# Fitting a nanobody to an oily patch among acidic residues

How do you cover an oily patch of protein when charged groups sit right beside it? Burying phenylalanine and leucine is favorable, but taking water away from a neighboring carboxylate has a cost unless something replaces it. That is the problem posed by a mostly helical site on our target, an HPt domain-containing protein from unclassified Ignavibacteriota.

Here is the target, possibly one domain of the full protein: MQLPNDPFVLELLPEFIEDWIVKLNTEYIEFKAKKDLESMYRLAHTMKGSSYQFGFADLGDIGVEMMAQVKSDDWDGLEQNKEKFRIRLLEIQDFLSQNS

And here is the starting nanobody: QVQLVETGGGLVQPGGSLRLSCAASGFTFSKYIAGWARQVPGKGLEWVSYITRGGNAYYQDSVKGRFTISRDNAKSTVYLQMNSLKPEDTAVYYCATMGLDKDYGSLDRSWGQGTQVTVSS

Structure prediction before any mutation:
């Protein structure tokens, strides 16, 4: 598992993970239920930017894919990518708990 | 508007002491990690010390035992007490804060303008 080198970023990583798990269980679900494409696009955009900031290109790339899926009204693809993002967050979280 | 303002730098003899302060404004300081980095002439920026939101302090090996970081959330201020100063501590010292923004998904990092510390006979 490759973690960011910046000690400030590392210190914030557990909160980043927890905050995103919450967003996926709250905001994502709401926007999907309402078919709120504008809000879903903003969520995916934040996912992309914040994941790259934390040094997780794979997570950021999922956000990019989700932005395209919002534009194409692809709710099934969005759900698949949301689950990939959540699984990856849980993997990082588990790694941190074993190595802290 | 977010601001970090450092004070307390100056000229000091080897073995002397200085206390740096960094006053923060424009954000909820208590939600942020705070710390100090320094720019040594002719070298890159290196971190010196940081203090977590819960008050746990961390130090670069070269300053352990000589420098003490602390924070006063009521005053939105982080301090660096520098004792037993050496010529190699000469640098511009920058205050930094980092946290998650109000969206809880993005890094929010700020830097001060810096304060000069010169350790010389």
């Amino acid at each position: 598992m490759q973690l960011p080198n910046d000690p400030f970023v590392l210190e914030l990583l557990p909160e980043f993970i927890e905050d995103w798990i919450v967003k996926l269980n709250t905001e994502y679900i709401e926007f999907k239920a309402k078919k709120d494409l504008e809000s879903m696009y903003r969520l995916a955009h934040t996912m992309k930017g914040s994941s790259y900031q934390f040094g997780f290109a794979d997570l950021g790339d999922i956000g990019v894919e989700m932005m395209a899926q919002v534009k194409s009204d692809d709710w099934d693809g969005l759900e698949q990518n949301k689950e990939k993002f959540r699984i990856r967050l849980l993997e990082i979280q588990d790694f941190l708990s074993q190595n802290s | 508007q977010v601001q970090l303002v450092e004070t307390g730098g100056g000229l000091v003899q080897p073995g002397g002491s200085l206390r740096l302060s960094c006053a923060a404004s424009g954000f909820t300081f208590s939600k942020y990690i705070a710390g100090w980095a320094r720019q040594v002439p002719g070298k890159g920026l290196e971190w010196v010390s940081y203090i977590t939101r819960g008050g746990n302090a961390y130090y670069q090996d070269s300053v352990k035992g000589r420098f003490t970081i602390s924070r006063d959330n009521a005053k939105s201020t982080v301090y660096l007490q520098m004792n037993s100063l050496k010529p190699e501590d000469t640098a511009v010292y920058y205050c930094a804060t980092m946290g998650l923004d109000k969206d809880y998904g993005s890094l929010d990092r700020s830097w001060g303008q810096g304060t000069q510390v010169t350790v010389s006979s």

Nothing here is measured at the bench: the structures are predictions, and each effect is judged by computation. Numbering runs sequentially along each chain, without an antibody scheme.

The target offers hydrophobic F8, V9, L12, F16 and F54 among acidic D6, E11, E15 and D19. At the outset, the binder's I33, Y50 and M98 gather around target F8, and its L100 and L107 rest on target F54. A script chooses the mutations, building each mutant on the best design so far, which we call the template.

## The edge of CDR2 and the CDR3 loop

We begin with Y to H at position 58, in CDR2. The modelled interface is essentially unchanged. Neither ring keeps up a contact with the target, and the template stays as it is.

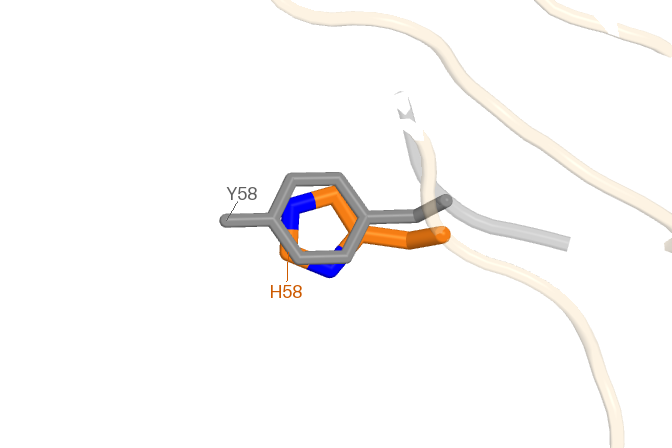
Y to H at position 58, with no target residue near enough to draw; in close-ups, old side chains are gray, new ones orange and target residues blue. In every panel, a dashed line is a polar contact in that particular model; the text counts only contacts that most of the models share.

Now take Y to W at position 50, L to Y at position 100 and S to M at position 106. The modelled interface improves, and this mutant becomes the template. In CDR2, W50 covers target P7 and F8 as tyrosine does. In CDR3, Y100 keeps leucine's contacts with target E15 and F54, adds F16 and D19, and hydrogen-bonds to D19. Binder M106 lies against target G49, S50 and Q53, a stretch serine only grazes. Elsewhere, binder W47 meets target F8, and binder K102 gains a backbone hydrogen bond to target K23. This mutant alone cannot tell us which mutation matters.

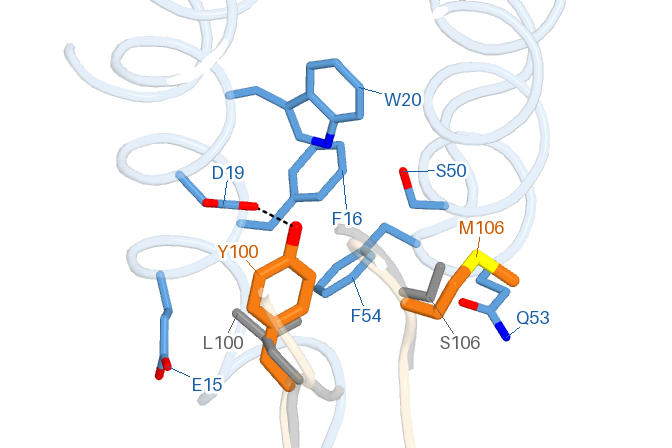
L to Y at position 100 and S to M at position 106, with target E15, F16, D19, W20, S50, Q53 and F54.

## Along the target helix, from F8 to D19

With I to T at position 33 and T to P at position 97, the modelled interface deteriorates sharply. The template's I33, in CDR1, covers target F8, E11 and L12, while its T97, in CDR3, brushes F8. The mutant cannot be placed reliably. Lost hydrophobic surface could be responsible, as could a proline distorting the base of the loop.

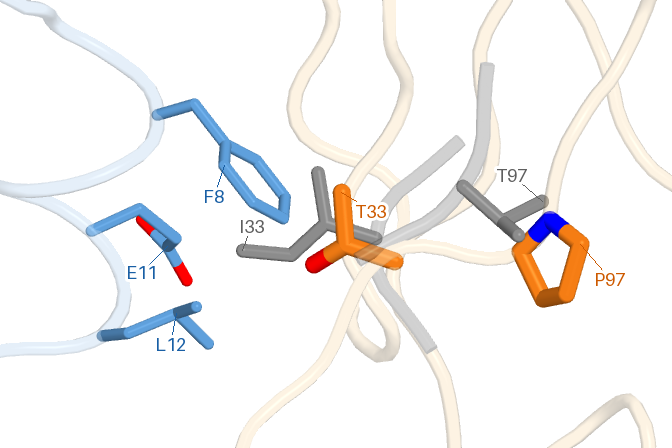
I to T at position 33 and T to P at position 97, with target F8, E11 and L12.

Next comes Y back to L at position 100, on its own, and the modelled interface deteriorates. Leucine still reaches target E15, F16 and F54, but the packing and hydrogen bond with D19 disappear, along with binder K102's bond to target K23. Here we can credit the tyrosine, probably because it offers both a ring for the phenylalanines and a hydroxyl for the carboxylate. We keep it.

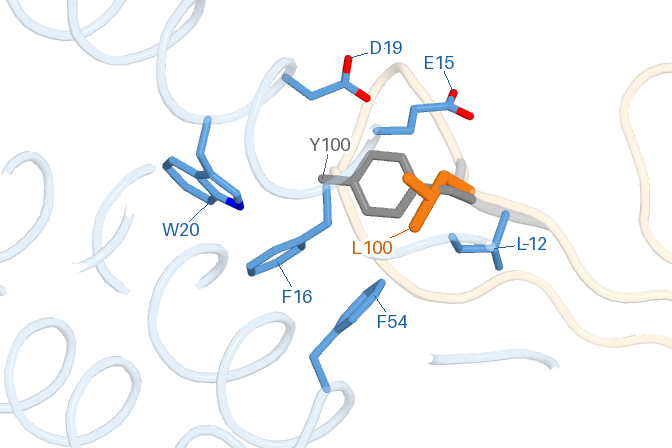
Y to L at position 100, among target L12, E15, F16, D19, W20 and F54.

Pairing I to A at position 33 with T to F at position 52 leaves the modelled interface about level. Alanine holds on to target F8 but gives up E11 and L12. In CDR2, phenylalanine adds target P7 and F8 to threonine's contact with E11. One side chain may be making up for the other, but neither is carried forward.

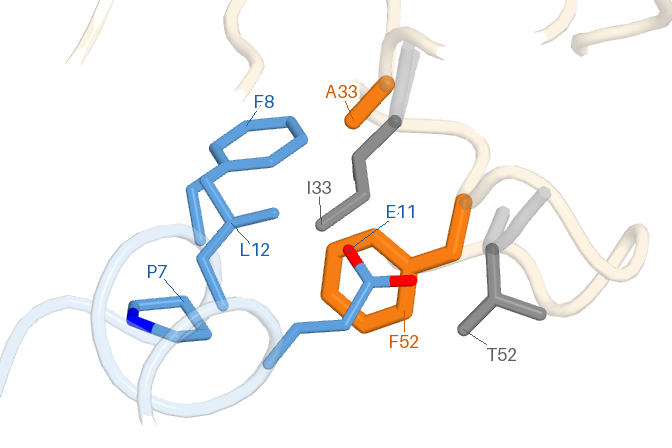
I to A at position 33 and T to F at position 52, beside target P7, F8, E11 and L12.

Consider I to E at position 33, L to F at position 107 and R to A at position 109. The modelled interface deteriorates severely, leaving no dependable arrangement to inspect. In the template, I33 sits against target F8 and L12, an awkward place for a charge. Binder L107 fits against target L12, Q53 and F54, and binder R109 forms a salt bridge with target D6 that alanine cannot make. Any of these mutations could contribute.

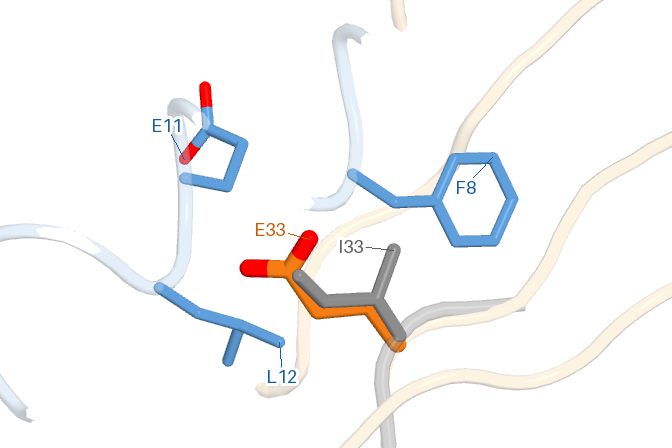
I to E at position 33, laid onto the template's pose, with target F8, E11 and L12.

A single mutation, Y to P at position 100, also makes the modelled interface deteriorate greatly. The prediction no longer settles on a placement. Proline lacks the aromatic ring and hydroxyl that tyrosine presents to target F16, F54 and D19, and its constrained backbone may reshape CDR3.

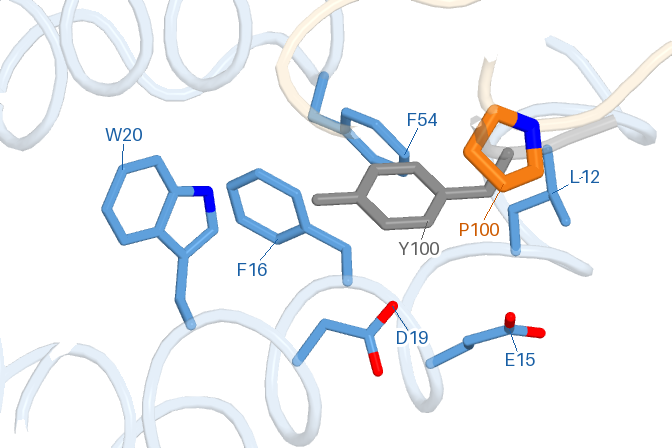
Y to P at position 100, with target L12, E15, F16, D19, W20 and F54.

What about A to Y at position 96, at the base of CDR3? The modelled interface deteriorates badly. Alanine just reaches target F8, and with tyrosine the position of the whole binder becomes uncertain. Presumably there is little room here, so a light contact need not mean a cavity waiting to be filled.

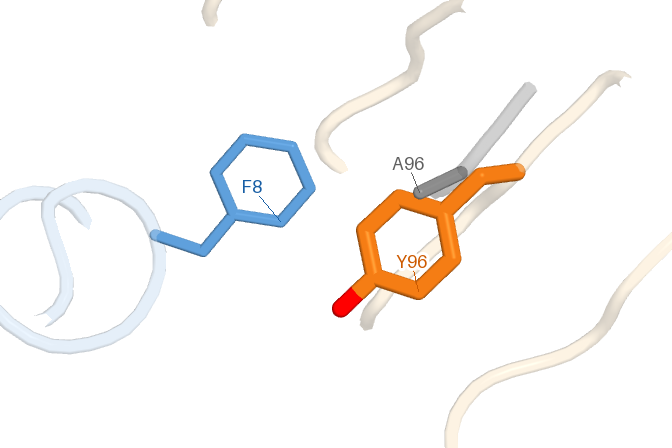
A to Y at position 96, near target F8.

## CDR3 and its neighbors, between F8 and K23

This mutant combines M to I at position 98 with G to L at position 105, and the modelled interface deteriorates. Methionine lies across target F8, V9 and L12, whereas isoleucine only skims L12. Binder L105 reaches target D19, W20 and K23, but glycine's backbone hydrogen bond to target S50 goes, as does binder K102's to K23. New contacts from binder Y100 to target L12 and binder W111 to target L3 are not enough to compensate.

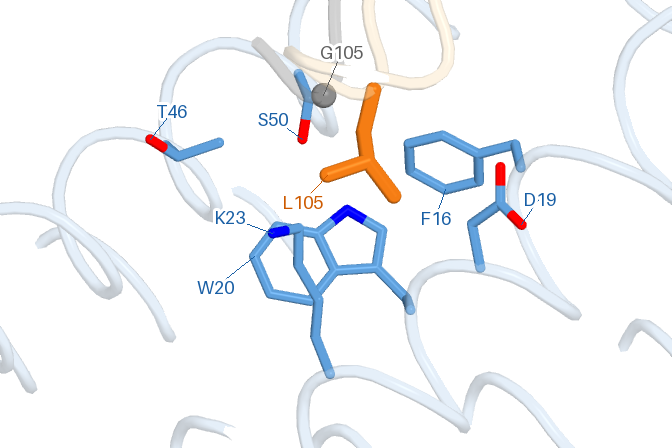
G to L at position 105, with target F16, D19, W20, K23, T46 and S50.

Now we have W to Y at position 50, N to T at position 56 and M to L at position 98. The modelled interface holds roughly steady, so the template stands. Either aromatic covers target P7 and F8, and binder position 56 has no lasting contact. Notice that leucine preserves methionine's packing with target F8, V9 and L12. It branches farther from the backbone than isoleucine, which may suit this spot.

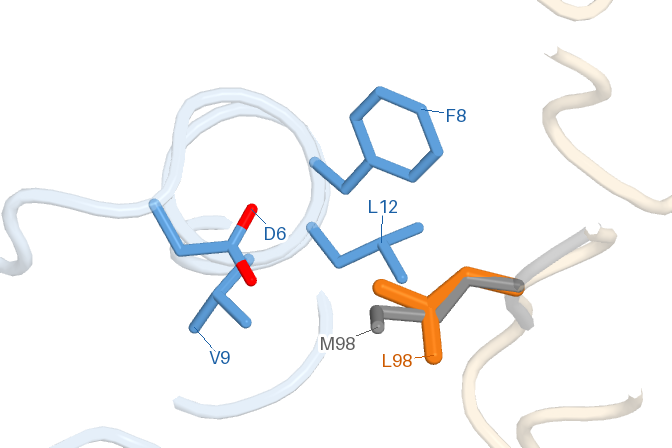
M to L at position 98, facing target D6, F8, V9 and L12.

With G to K at position 99, the modelled interface improves, giving us a new template. Lysine, like glycine, hardly reaches target L12, although W47 in the binder's framework picks up target D6. The local contacts do not explain the gain. A less flexible loop or a positive charge near an acidic surface might help.

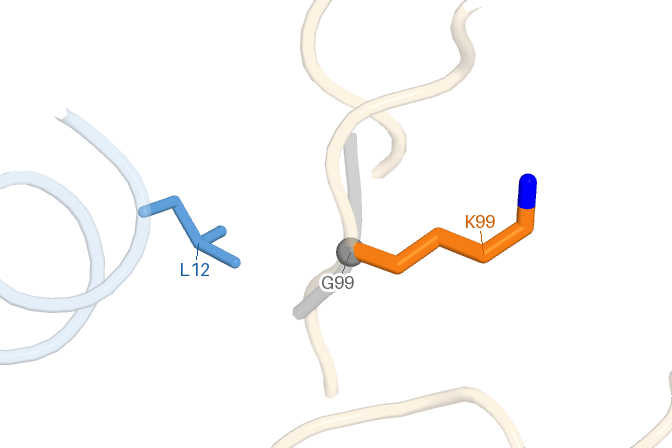
G to K at position 99, near target L12.

Put G to I at position 105 together with R to G at position 109, and the modelled interface deteriorates steeply. The template has a backbone hydrogen bond from G105 to target S50 and a salt bridge from R109 to target D6, while the mutant yields no trustworthy complex. Crowding in the loop and loss of the charge pair are both plausible causes.

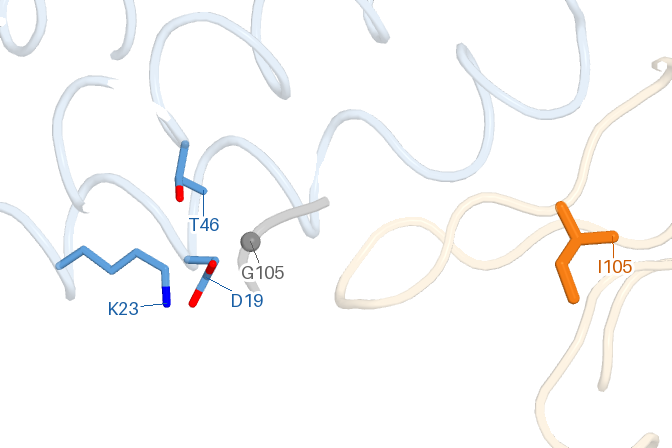
G to I at position 105, laid onto the template's pose, with target D19, K23 and T46.

Next are W to Y at position 50 and Y to R at position 100. The modelled interface deteriorates by a wide margin. Yet the new contacts look attractive: binder Y50 hydrogen-bonds to target E11, and R100 forms salt bridges with target E15 and D19. What goes missing is Y100's hydrogen bonding, which in this template includes target W20, together with binder K102's hold on target D19 and K23 and binder G105's bond to target S50. Since Y50 is tolerated in an earlier mutant, arginine is the likelier culprit, perhaps pairing its charge at the expense of the loop's fit.

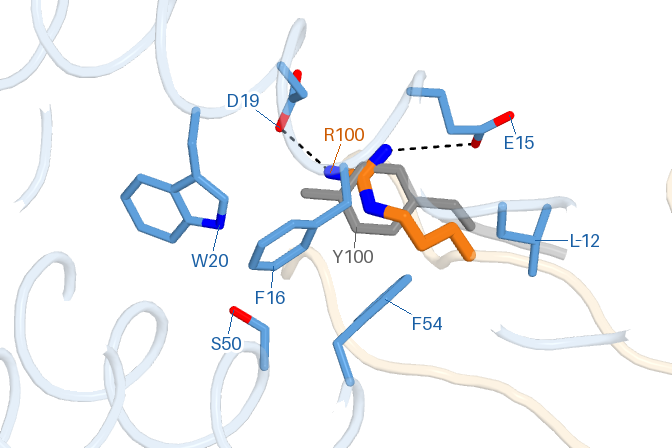
Y to R at position 100, among target L12, E15, F16, D19, W20, S50 and F54.

For M to F at position 98 with Y to I at position 100, the modelled interface again deteriorates heavily, and no reliable geometry emerges. A rigid ring may not fit where methionine meets target F8, V9 and L12, and isoleucine's side chain cannot hydrogen-bond to target D19 or W20.

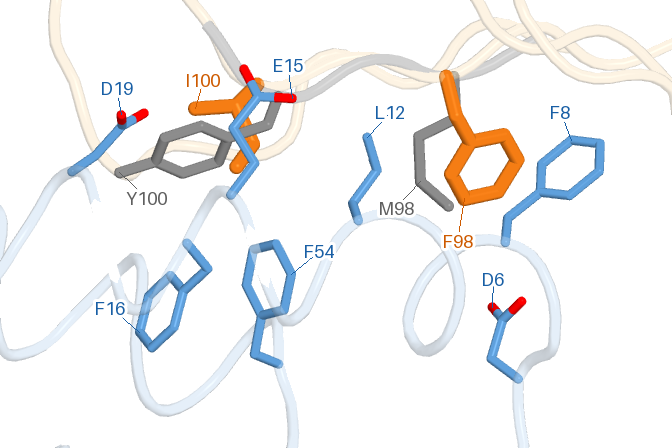
M to F at position 98 and Y to I at position 100, with target D6, F8, L12, E15, F16, D19 and F54.

Take I to V at position 33 with M to L at position 98. The modelled interface improves, and both enter the template. Valine keeps target F8, E11 and L12, and leucine keeps F8, V9 and L12, while binder G105 actually loses its bond to target S50. The contacts offer no clear explanation, though these side chains may fit the same patch with less strain.

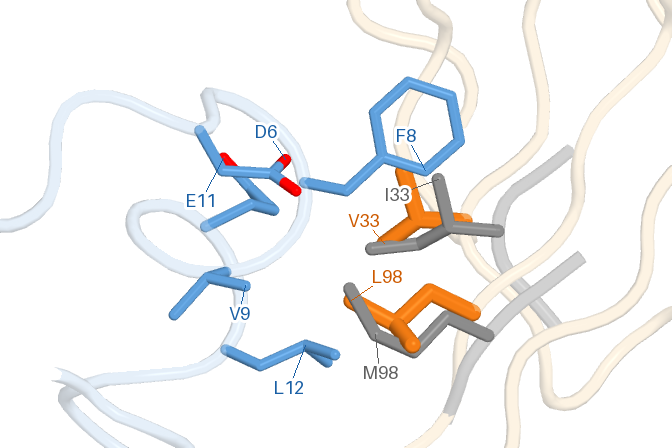
I to V at position 33 and M to L at position 98, against target D6, F8, V9, E11 and L12.

The next mutant carries L to T at position 98, Y to I at position 104 and G to E at position 105. Its modelled interface deteriorates sharply. Threonine lets go of target V9, and binder position 104 only grazes target T46 either way. Glutamate gains a salt bridge to target K23 and a hydrogen bond to T46, but sits near the like charge of target E27. Although binder M106 regains packing around target S50, binder Y100 loses its bond to target W20, and binder K102 loses target D19 and K23. Once more, a new charge pair comes with losses along the loop.

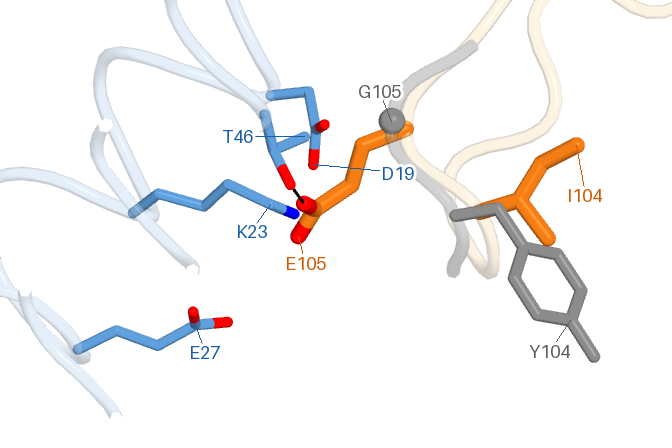
Y to I at position 104 and G to E at position 105, with target D19, K23, E27 and T46.

## The acidic rim at E11 and E15

We turn to K to D at position 31 and R to K at position 53. The modelled interface improves, and we carry both forward. Position 31, in CDR1, makes no stable contact before or after, and binder K53 preserves arginine's salt bridge with target E15. Binder L107 newly reaches target V9, so the benefit may be indirect, and we cannot assign it to either mutation.

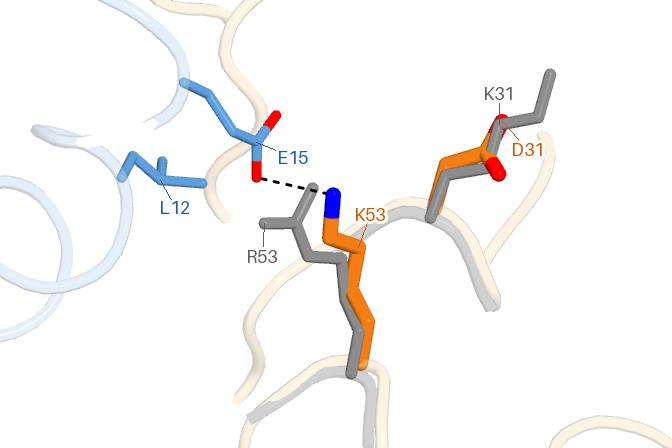
K to D at position 31 and R to K at position 53, with target L12 and E15.

Now combine Y to H at position 58, K to N at position 99 and D to R at position 108. Here the modelled interface improves, and the mutant becomes the template. Histidine hydrogen-bonds to target E11, which tyrosine only brushes, and binder W50 also packs against E11 and hydrogen-bonds to it. Binder N99 lightly touches target L12 and E15, while position 108 still has no persistent partner. Remember that the same histidine makes no appreciable difference in the starting design. Either its value depends on its surroundings, or its companions supply the gain.

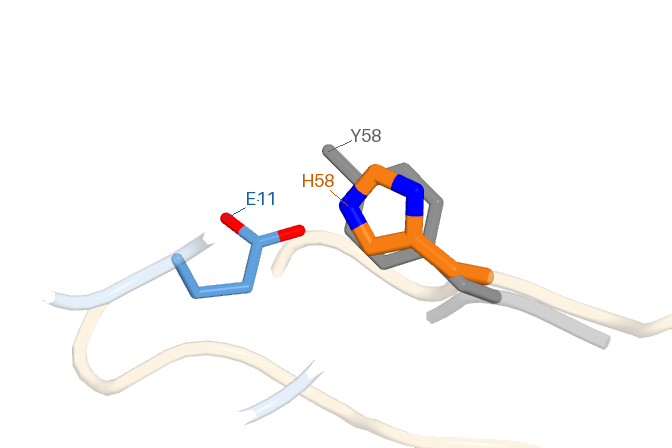
Y to H at position 58, beside target E11.

## The whole interface

That mutant is the best design overall, with a modelled interface far better than the starting one. It carries D31, V33, W50, K53, H58, L98, N99, Y100, M106 and R108.

Here is its sequence: QVQLVETGGGLVQPGGSLRLSCAASGFTFSDYVAGWARQVPGKGLEWVSWITKGGNAHYQDSVKGRFTISRDNAKSTVYLQMNSLKPEDTAVYYCATLNYDKDYGMLRRSWGQGTQVTVSS

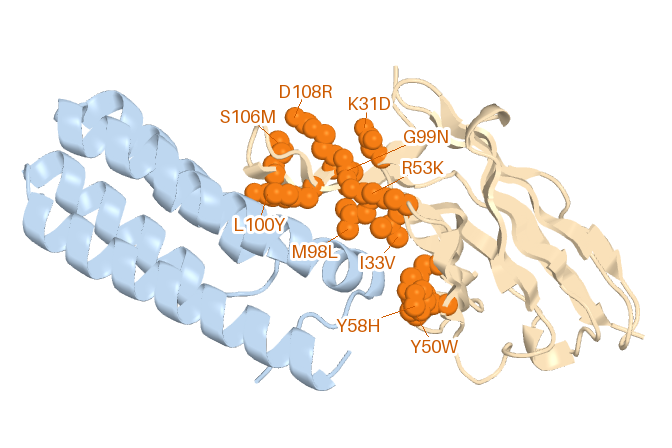
The whole final complex, with the target pale blue, the binder pale orange and side chains that differ from the start as orange spheres.

So what does this target want? Over its F8, V9 and L12, the predictions favor moderately sized aliphatic side chains, such as valine at binder position 33 and leucine at 98. Around them sit aromatics at binder positions 47 and 50 and a small alanine at 96. The clearest preference is for tyrosine at binder position 100, packing against target F16 and F54 while hydrogen-bonding to D19 and W20. Nearby, binder L107 covers target Q53 and F54, and binder K102 makes a backbone hydrogen bond to target K23.

At the rim, the favored design gives the acids partners: binder R109 for target D6, binder K53 for target E15, and binder W50 and H58 as hydrogen-bond donors for target E11.

The predictions argue against bulk at binder position 96 and against replacing Y100. Less certainly, because these mutations come in combinations, they disfavor polar residues at 33, proline at 97, beta-branched or aromatic residues at 98, and giving up G105 or R109. Overall, they favor covering the oily patch and satisfying the acids beside it without disturbing the fit of CDR3.